# Designing a minibinder for a Rhizobium DUF86 protein

The target is a DUF86 domain-containing protein, or possibly one domain of it, from an unclassified Rhizobium. Its site is a helical surface with both hydrophobic and charged side chains, which the 79-residue binder meets through helix 3, helix 4 and the loop between them. All structures here are computer models, and the binding outcomes are predictions drawn from them, not measurements.

Target sequence: MSEIDRLLDYLHRMQSAATQAIDFTRDLQPDAFERDTKTQMAVAMAFVLIGEAATRLSSRFPDFVADHPEIAWAKIRGMRDLIAHDYGELDMPVVWRTLKNELPVLIDLISQLHSRRMQGE

Starting binder: MEKMKEALEALIRLTGDEETRNRLRERYRIVEDGDNDPELLGELVIEAIASSADDSEEVVKLIRKAFEAVMALFREANQ

Here is the predicted structure of the unmutated complex.
């Protein structure tokens, strides 16, 4: 796998997991999400996957990270820290705000990066 | 890893659609034959949750076990 293919794979994994989390919750209100343990766990797993991919990308491609400050890399890498894994305790207001306010922005930024690479790379 | 395998297989069995169950089993077999990449296992957990037919206490317990197993694999991979 080429270096550019590996970079694109990390970006795709981040975008894919973020999209799935939004899809799980698209028609939910916050109170319904707080009662839906199954959906909460799916979103939690997606957060972990997003954070892990961002961590691997940052480690292998630090120049790319430096060149794209529009993406909040440190915040994204920290998304797995939002997840309590021992007892399933989640800070639901924080998880919900991240899901609704940060993930759509991340998806859009990755889509813009993909479009620029198709056109100007 | 045996706990992850048991939990994921049980979740797949509880999926209501046989075509979906067969697809998930095949994806799991491919991951198992490779390196048990925790990212790919996490993706399988997400899809198994999305495909499950109910949210009974039994299903939630299986999801939690699979989740915890994936988290353990990530901790091992990050050391």
């Amino acid at each position: 796998m080429s270096e550019i293919d590996r970079l694109l794979d990390y970006l795709h994994r981040m975008q894919s997991a973020a999209t799935q989390a939004i899809d799980f919750t698209r028609d939910l209100q916050p109170d319904a999400f707080e009662r839906d343990t199954k959906t909460q766990m799916a979103v939690a797993m997606a957060f972990v996957l997003i954070g892990e991919a961002a961590t691997r990308l940052s480690s292998r491609f630090p120049d790319f990270v430096a060149d794209h400050p529009e993406i909040a890399w440190a915040k994204i890498r920290g998304m797995r820290d939002l997840i309590a894994h021992d007892y399933g305790e989640l800070d639901m207001p924080v998880v919900w705000r991240t899901l609704k306010n940060e993930l759509p922005v991340l998806i859009d930024l990755i889509s813009q990066l993909h479009s620029r690479r198709m056109q100007g790379e | 890893m045996e706990k992850m395998k048991e939990a994921l297989e049980a979740l797949i069995r509880l999926t209501g659609d046989e075509e979906t169950r067969n697809r998930l089993r095949e994806r799991y077999r491919i991951v198992e034959d490779g390196d048990n990449d925790p990212e790919l296992l996490g993706e399988l957990v997400i899809e198994a949750i999305a495909s499950s037919a109910d949210d009974s206490e039994e299903v939630v317990k299986l999801i939690r076990k699979a989740f915890e197993a994936v988290m353990a694999l990530f901790r091992e991979a990050n050391q």

Mutations always refer to the binder, and each variant is built from and compared with the best design so far.

## The interface helices and their scaffold

What does G42P/N78Y do? Binder G42 in helix 3 grazes target M45 and L49, while N78 in helix 4 hydrogen-bonds to target E52.

Prediction: The variant is a poorer predicted binder. P42 packs against M45 and L49, and Y78 keeps the hydrogen bond, but proline may strain helix 3.

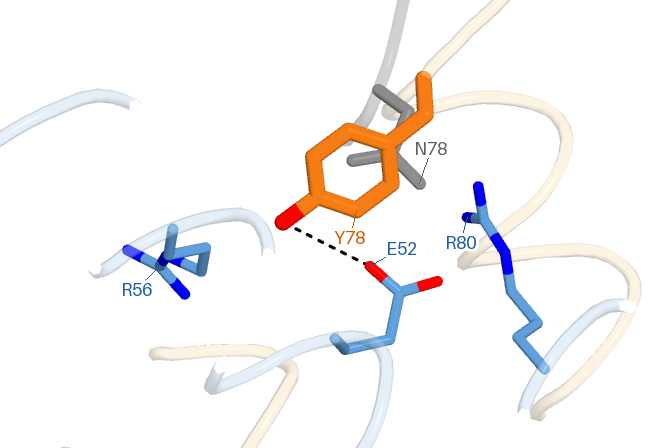
N78Y near target E52, R56 and R80, with the old side chain gray, the new one orange and target residues blue. Each close-up shows one of several predicted models, with close polar atoms joined by dashes; the discussion ignores those that don't recur across predictions.

How does R64Y/F74H fare? In helix 4, R64 brushes target T37, M41 and Y87, and F74 rests on target V48, L49 and E52.

Prediction: This is a far poorer predicted binder, and the model cannot place it reliably. Polar histidine may suit the valine and leucine patch badly, though Y64 could also be responsible.

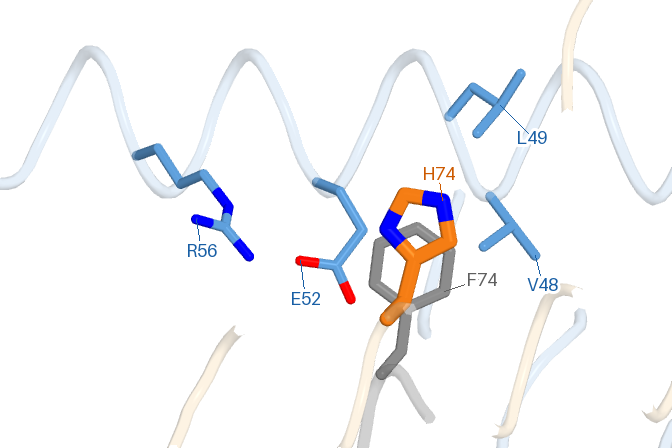
F74H near target V48, L49, E52 and R56.

What about I30A/V59S? Neither I30 in helix 2 nor V59 in helix 4 touches the target consistently.

Prediction: A better predicted binder results, and both mutations are kept. The new residues also lack steady contacts, so the effect may be indirect: binder D55 gains a salt bridge to target K38, although S52 loses its backbone hydrogen bond there.

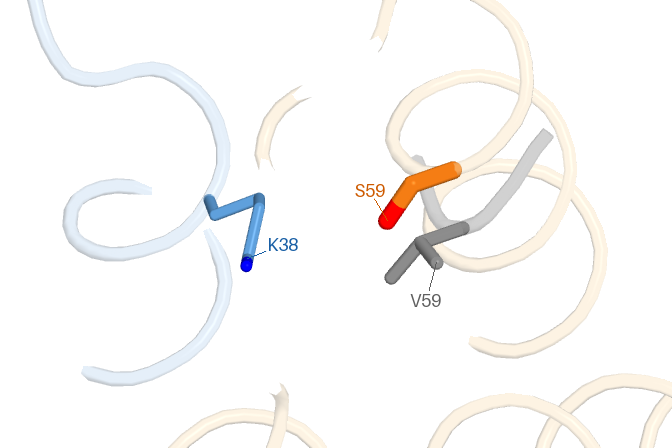
V59S near target K38.

## The hydrophobic center

What happens with I49S/F67H? Binder I49 in helix 3 contacts target F24, K38, M41 and A42, while F67 in helix 4 lies against target M41, A44, M45 and Y87.

Prediction: The pair makes a poorer predicted binder. S49 retains only A42, and H67 loses Y87. Both put polar groups on a largely nonpolar surface, which probably weakens packing.

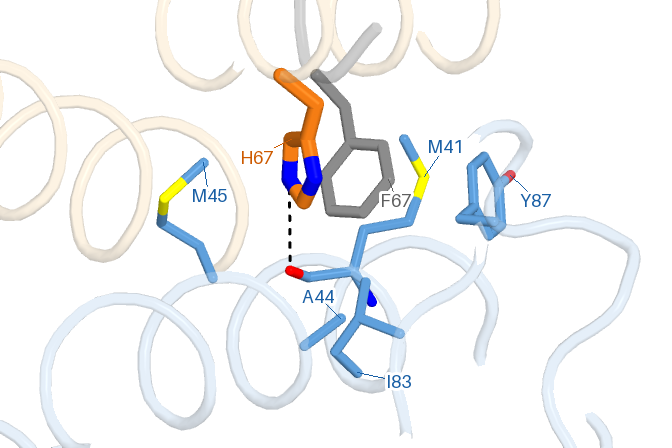
F67H near target M41, A44, M45, I83 and Y87.

How does I46F/I49L compare? In helix 3, I46 sits on target M45 and A46, and I49 on target F24, K38, M41 and A42.

Prediction: It is a poorer predicted binder. F46 adds target Q20 and A42, but L49 loses F24. Side-chain shape may matter here as well as hydrophobicity.

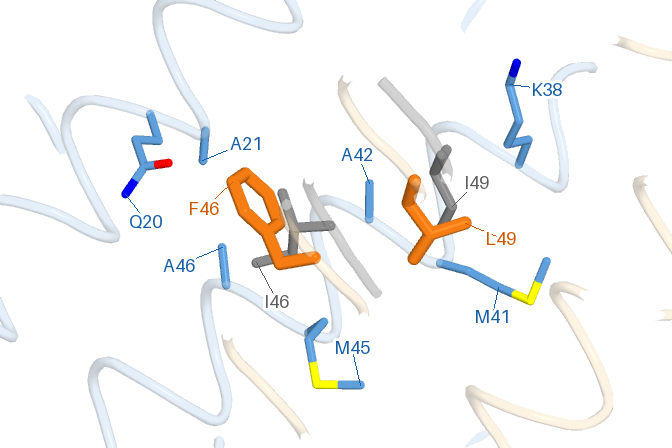
I46F and I49L near target Q20, A21, K38, M41, A42, M45 and A46.

What follows from E39S/I49F? Binder E39 in helix 3 forms salt bridges with target R13 and R56 and lies against L49 and the like-charged E52. Binder I49 has the same four partners.

Prediction: The result is a poorer predicted binder. S39 gives up the salt bridges, and F49 keeps only M41 and A42. The ring may fit less well than isoleucine, but the two effects cannot be separated.

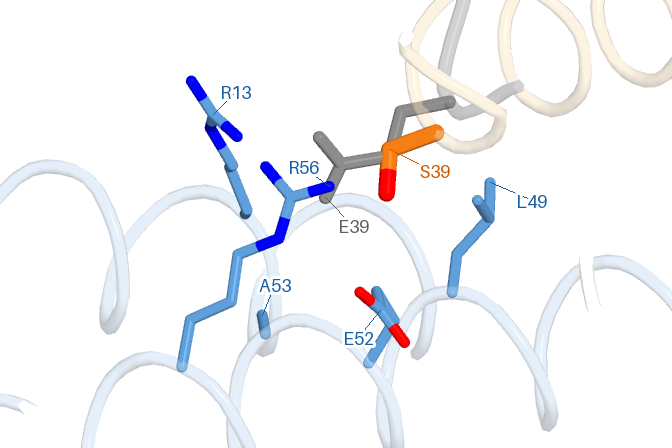
E39S near target R13, L49, E52, A53 and R56.

What does I46V/M71W bring? Binder I46 contacts target M45 and A46, while M71 in helix 4 spans target M45, V48, I83 and A84.

Prediction: This variant is a far poorer predicted binder. V46 trades A46 for F24, and W71 reaches target R80 but leaves M45 and I83. Valine may be too short, tryptophan too bulky, or both.

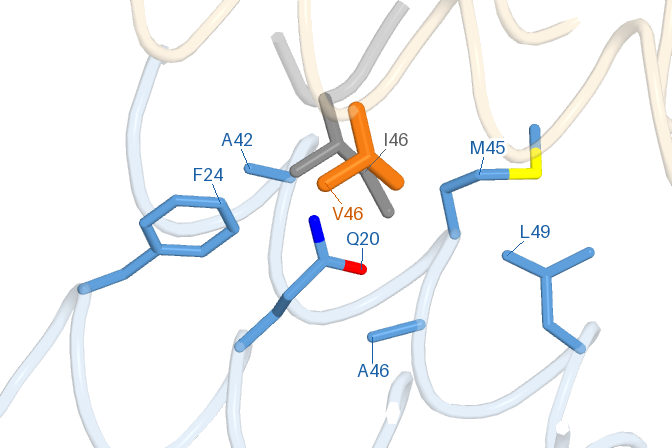
I46V near target Q20, F24, A42, M45, A46 and L49.

## The charged edges and neighboring packing

How does E39H/A77F perform? Binder E39 bridges target R13 and R56 beside E52, and A77 in helix 4 skims target R80.

Prediction: It is about as good a predicted binder, and neither mutation is kept. H39 rests on target R13 and L49 without salt bridges, while F77 only grazes R56. Those bridges may be worth little, perhaps because E52 repels the glutamate.

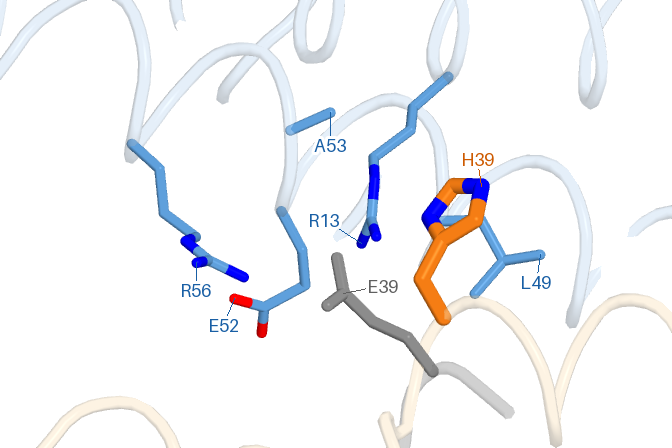
E39H near target R13, L49, E52, A53 and R56.

And E39A/V60T? Binder E39 sits among the same charges, while V60 in helix 4 touches target T37 and K38.

Prediction: This is a better predicted binder, so both mutations carry forward. A39 hardly meets the target, T60 keeps K38, and binder D37 now forms a salt bridge with R56. Relieving repulsion from E52 may help, though threonine could contribute too.

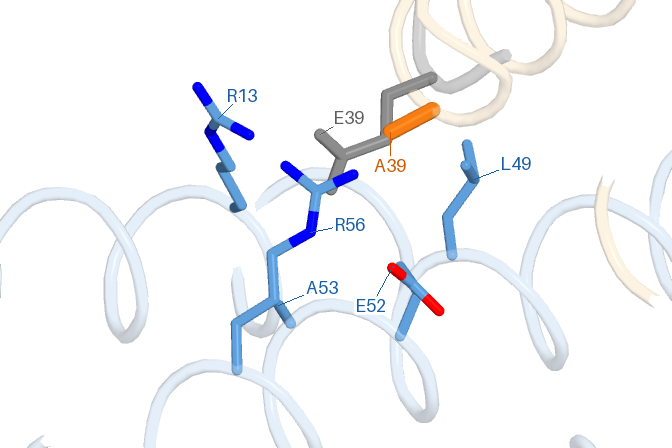
E39A near target R13, L49, E52, A53 and R56.

What comes of A39E/I46V? Binder A39 lightly touches target L49, E52 and R56, and I46 now covers target F24, M45 and A46.

Prediction: The variant is a poorer predicted binder. E39 recovers both salt bridges but again approaches E52, while V46 loses A46. Either the repulsion or the reduced packing could explain it.

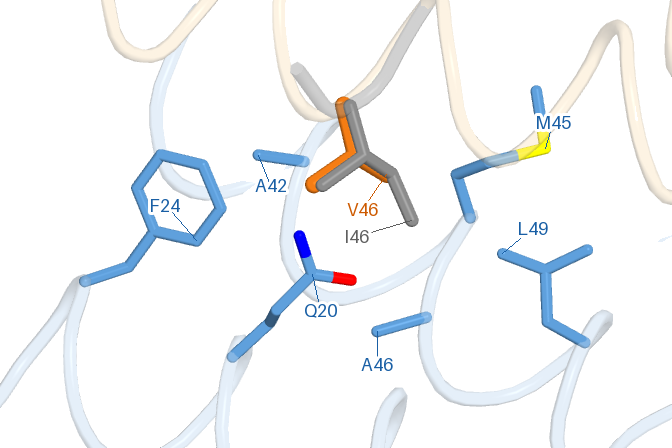
I46V near target Q20, F24, A42, M45, A46 and L49.

## The loop and the helices flanking it

What is the effect of D55N/F67H? Loop residue D55 forms a salt bridge with target K38, and F67 contacts target M41, A44, M45 and Y87.

Prediction: A far poorer predicted binder emerges. Neutral N55 only leans on K38, and H67 hydrogen-bonds to Y87 but leaves M41 and A44. The new bond probably cannot repay the lost charge pair and packing.

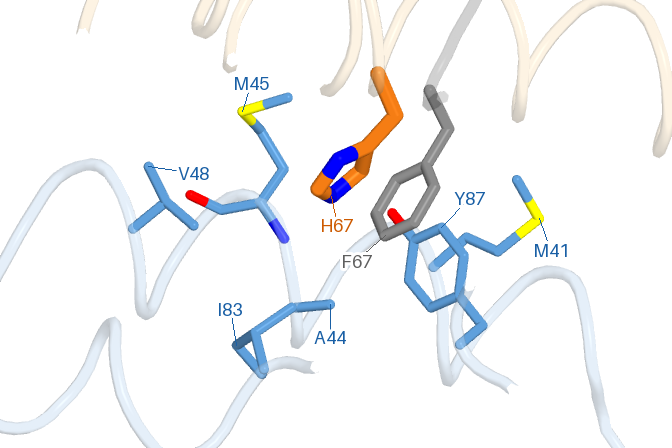
F67H near target M41, A44, M45, V48, I83 and Y87.

How does T60E/M71A turn out? Binder T60 touches target K38, and M71 spans target M45, V48, I83 and A84.

Prediction: It is a far poorer predicted binder. E60 contacts T37 and forms no salt bridge with K38. A71 scarcely reaches M45 and A84, possibly leaving a gap.

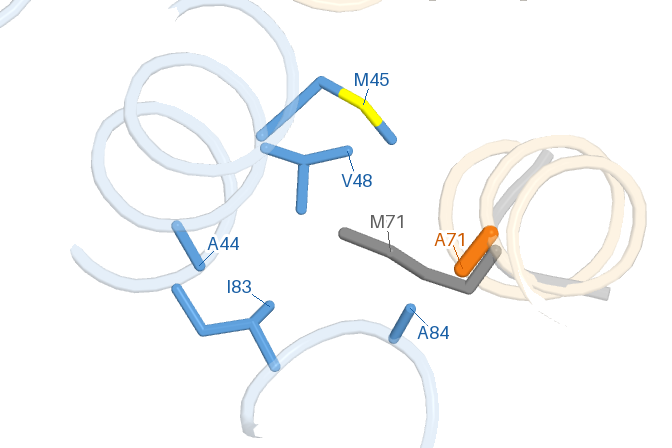
M71A near target A44, M45, V48, I83 and A84.

What about A39R/F67V? Binder A39 grazes target L49, E52 and R56, while F67 lies on target M41, A44, M45 and Y87.

Prediction: These mutations give a poorer predicted binder. R39 brings positive charge near target R13 and R56, and the smaller V67 loses A44. Both are plausible costs.

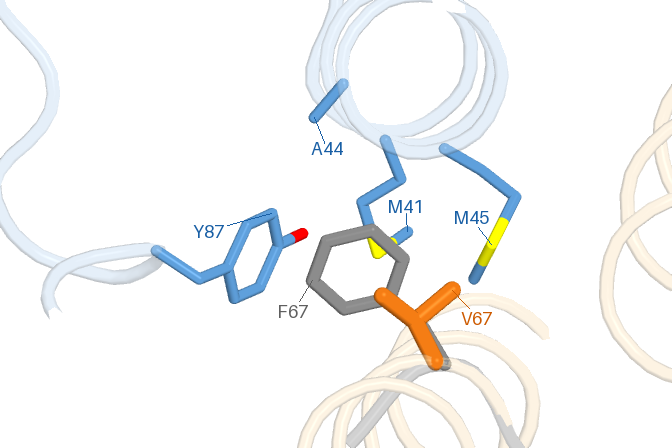
F67V near target M41, A44, M45 and Y87.

What does E43S/T60K do? Binder E43 in helix 3 rests against target L49, and T60 against target K38.

Prediction: The outcome is a poorer predicted binder. S43 largely loses L49, K60 has no steady contact, and binder D54 loses its backbone hydrogen bond to K38. The two lysines may repel each other.

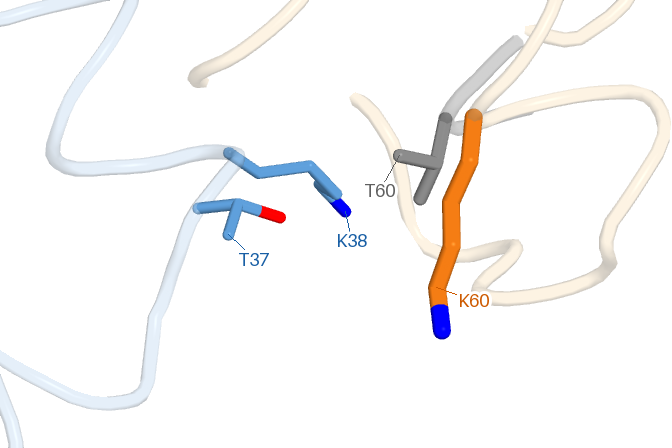
T60K near target T37 and K38.

How does I63A/M71L fare? In helix 4, I63 contacts target K38 and M41, and M71 contacts target M45, V48, I83 and A84.

Prediction: This variant is a better predicted binder, and both mutations are kept. A63 retains only K38, and L71 only A84, so their own contacts do not explain the gain. Helix 4 may settle differently, since binder S59 now hydrogen-bonds to K38 and T60 reaches target T37.

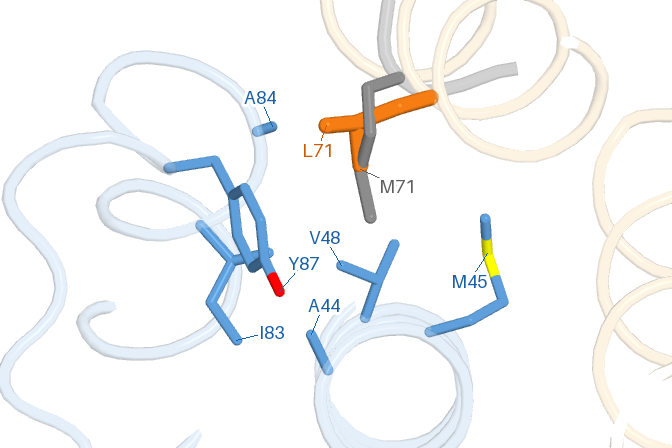
M71L near target A44, M45, V48, I83, A84 and Y87.

What happens with I46V/S52N? Binder I46 now touches target Q20, F24, M45 and A46, and loop residue S52 hydrogen-bonds to target K38.

Prediction: It is a far poorer predicted binder. V46 loses F24 and A46, and N52 loses the hydrogen bond. Every I46V variant gives up A46 and fares worse, suggesting that valine is too short, although it is never tested alone.

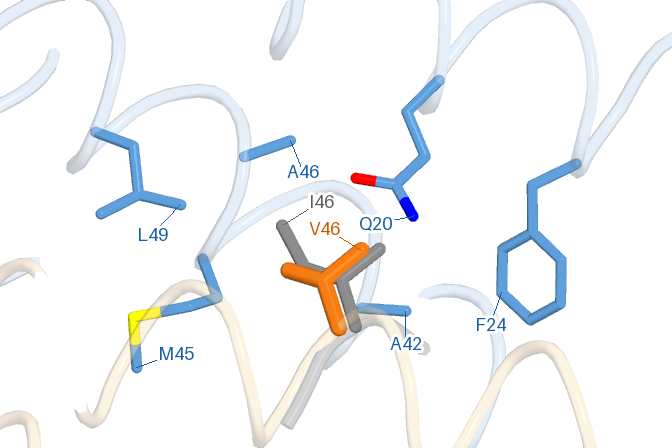
I46V near target Q20, F24, A42, M45, A46 and L49.

## What the target wants

The best design overall carries I30A/V59S/E39A/V60T/I63A/M71L. It is a far better predicted binder than the starting design, with a confidently modeled interface.

Final binder: MEKMKEALEALIRLTGDEETRNRLRERYRAVEDGDNDPALLGELVIEAIASSADDSEESTKLARKAFEAVLALFREANQ

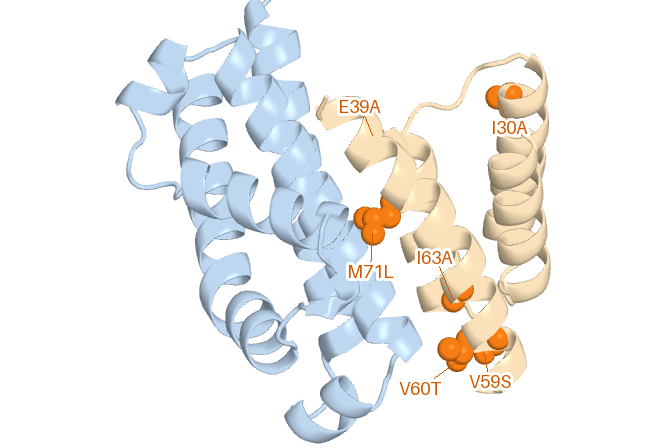
The final complex, with the target pale blue, the binder pale orange and side chains that differ from the start as orange spheres.

Because the mutations come in pairs, preferences at single positions are inferences. The predictions favor a hydrophobic center, with binder I46 and I49 covering the target surface around F24, A42, M45 and A46. Binder F67 sits on target M41, A44, M45 and Y87, and F74 on target V48, L49 and E52. Position 71 appears to suit a medium-sized nonpolar residue such as leucine, rather than alanine or tryptophan.

Around target K38, the predictions favor hydrogen bonds from binder S52, S59 and the D54 backbone, with aspartate retained at 55, threonine at 60 and alanine at 63. Binder position 39 faces mixed charges and does best in designs with alanine. The predictions argue against charge at 39 or 60, proline within helix 3, valine at 46, and polar replacements for the hydrophobic residues at 49, 67 and 74.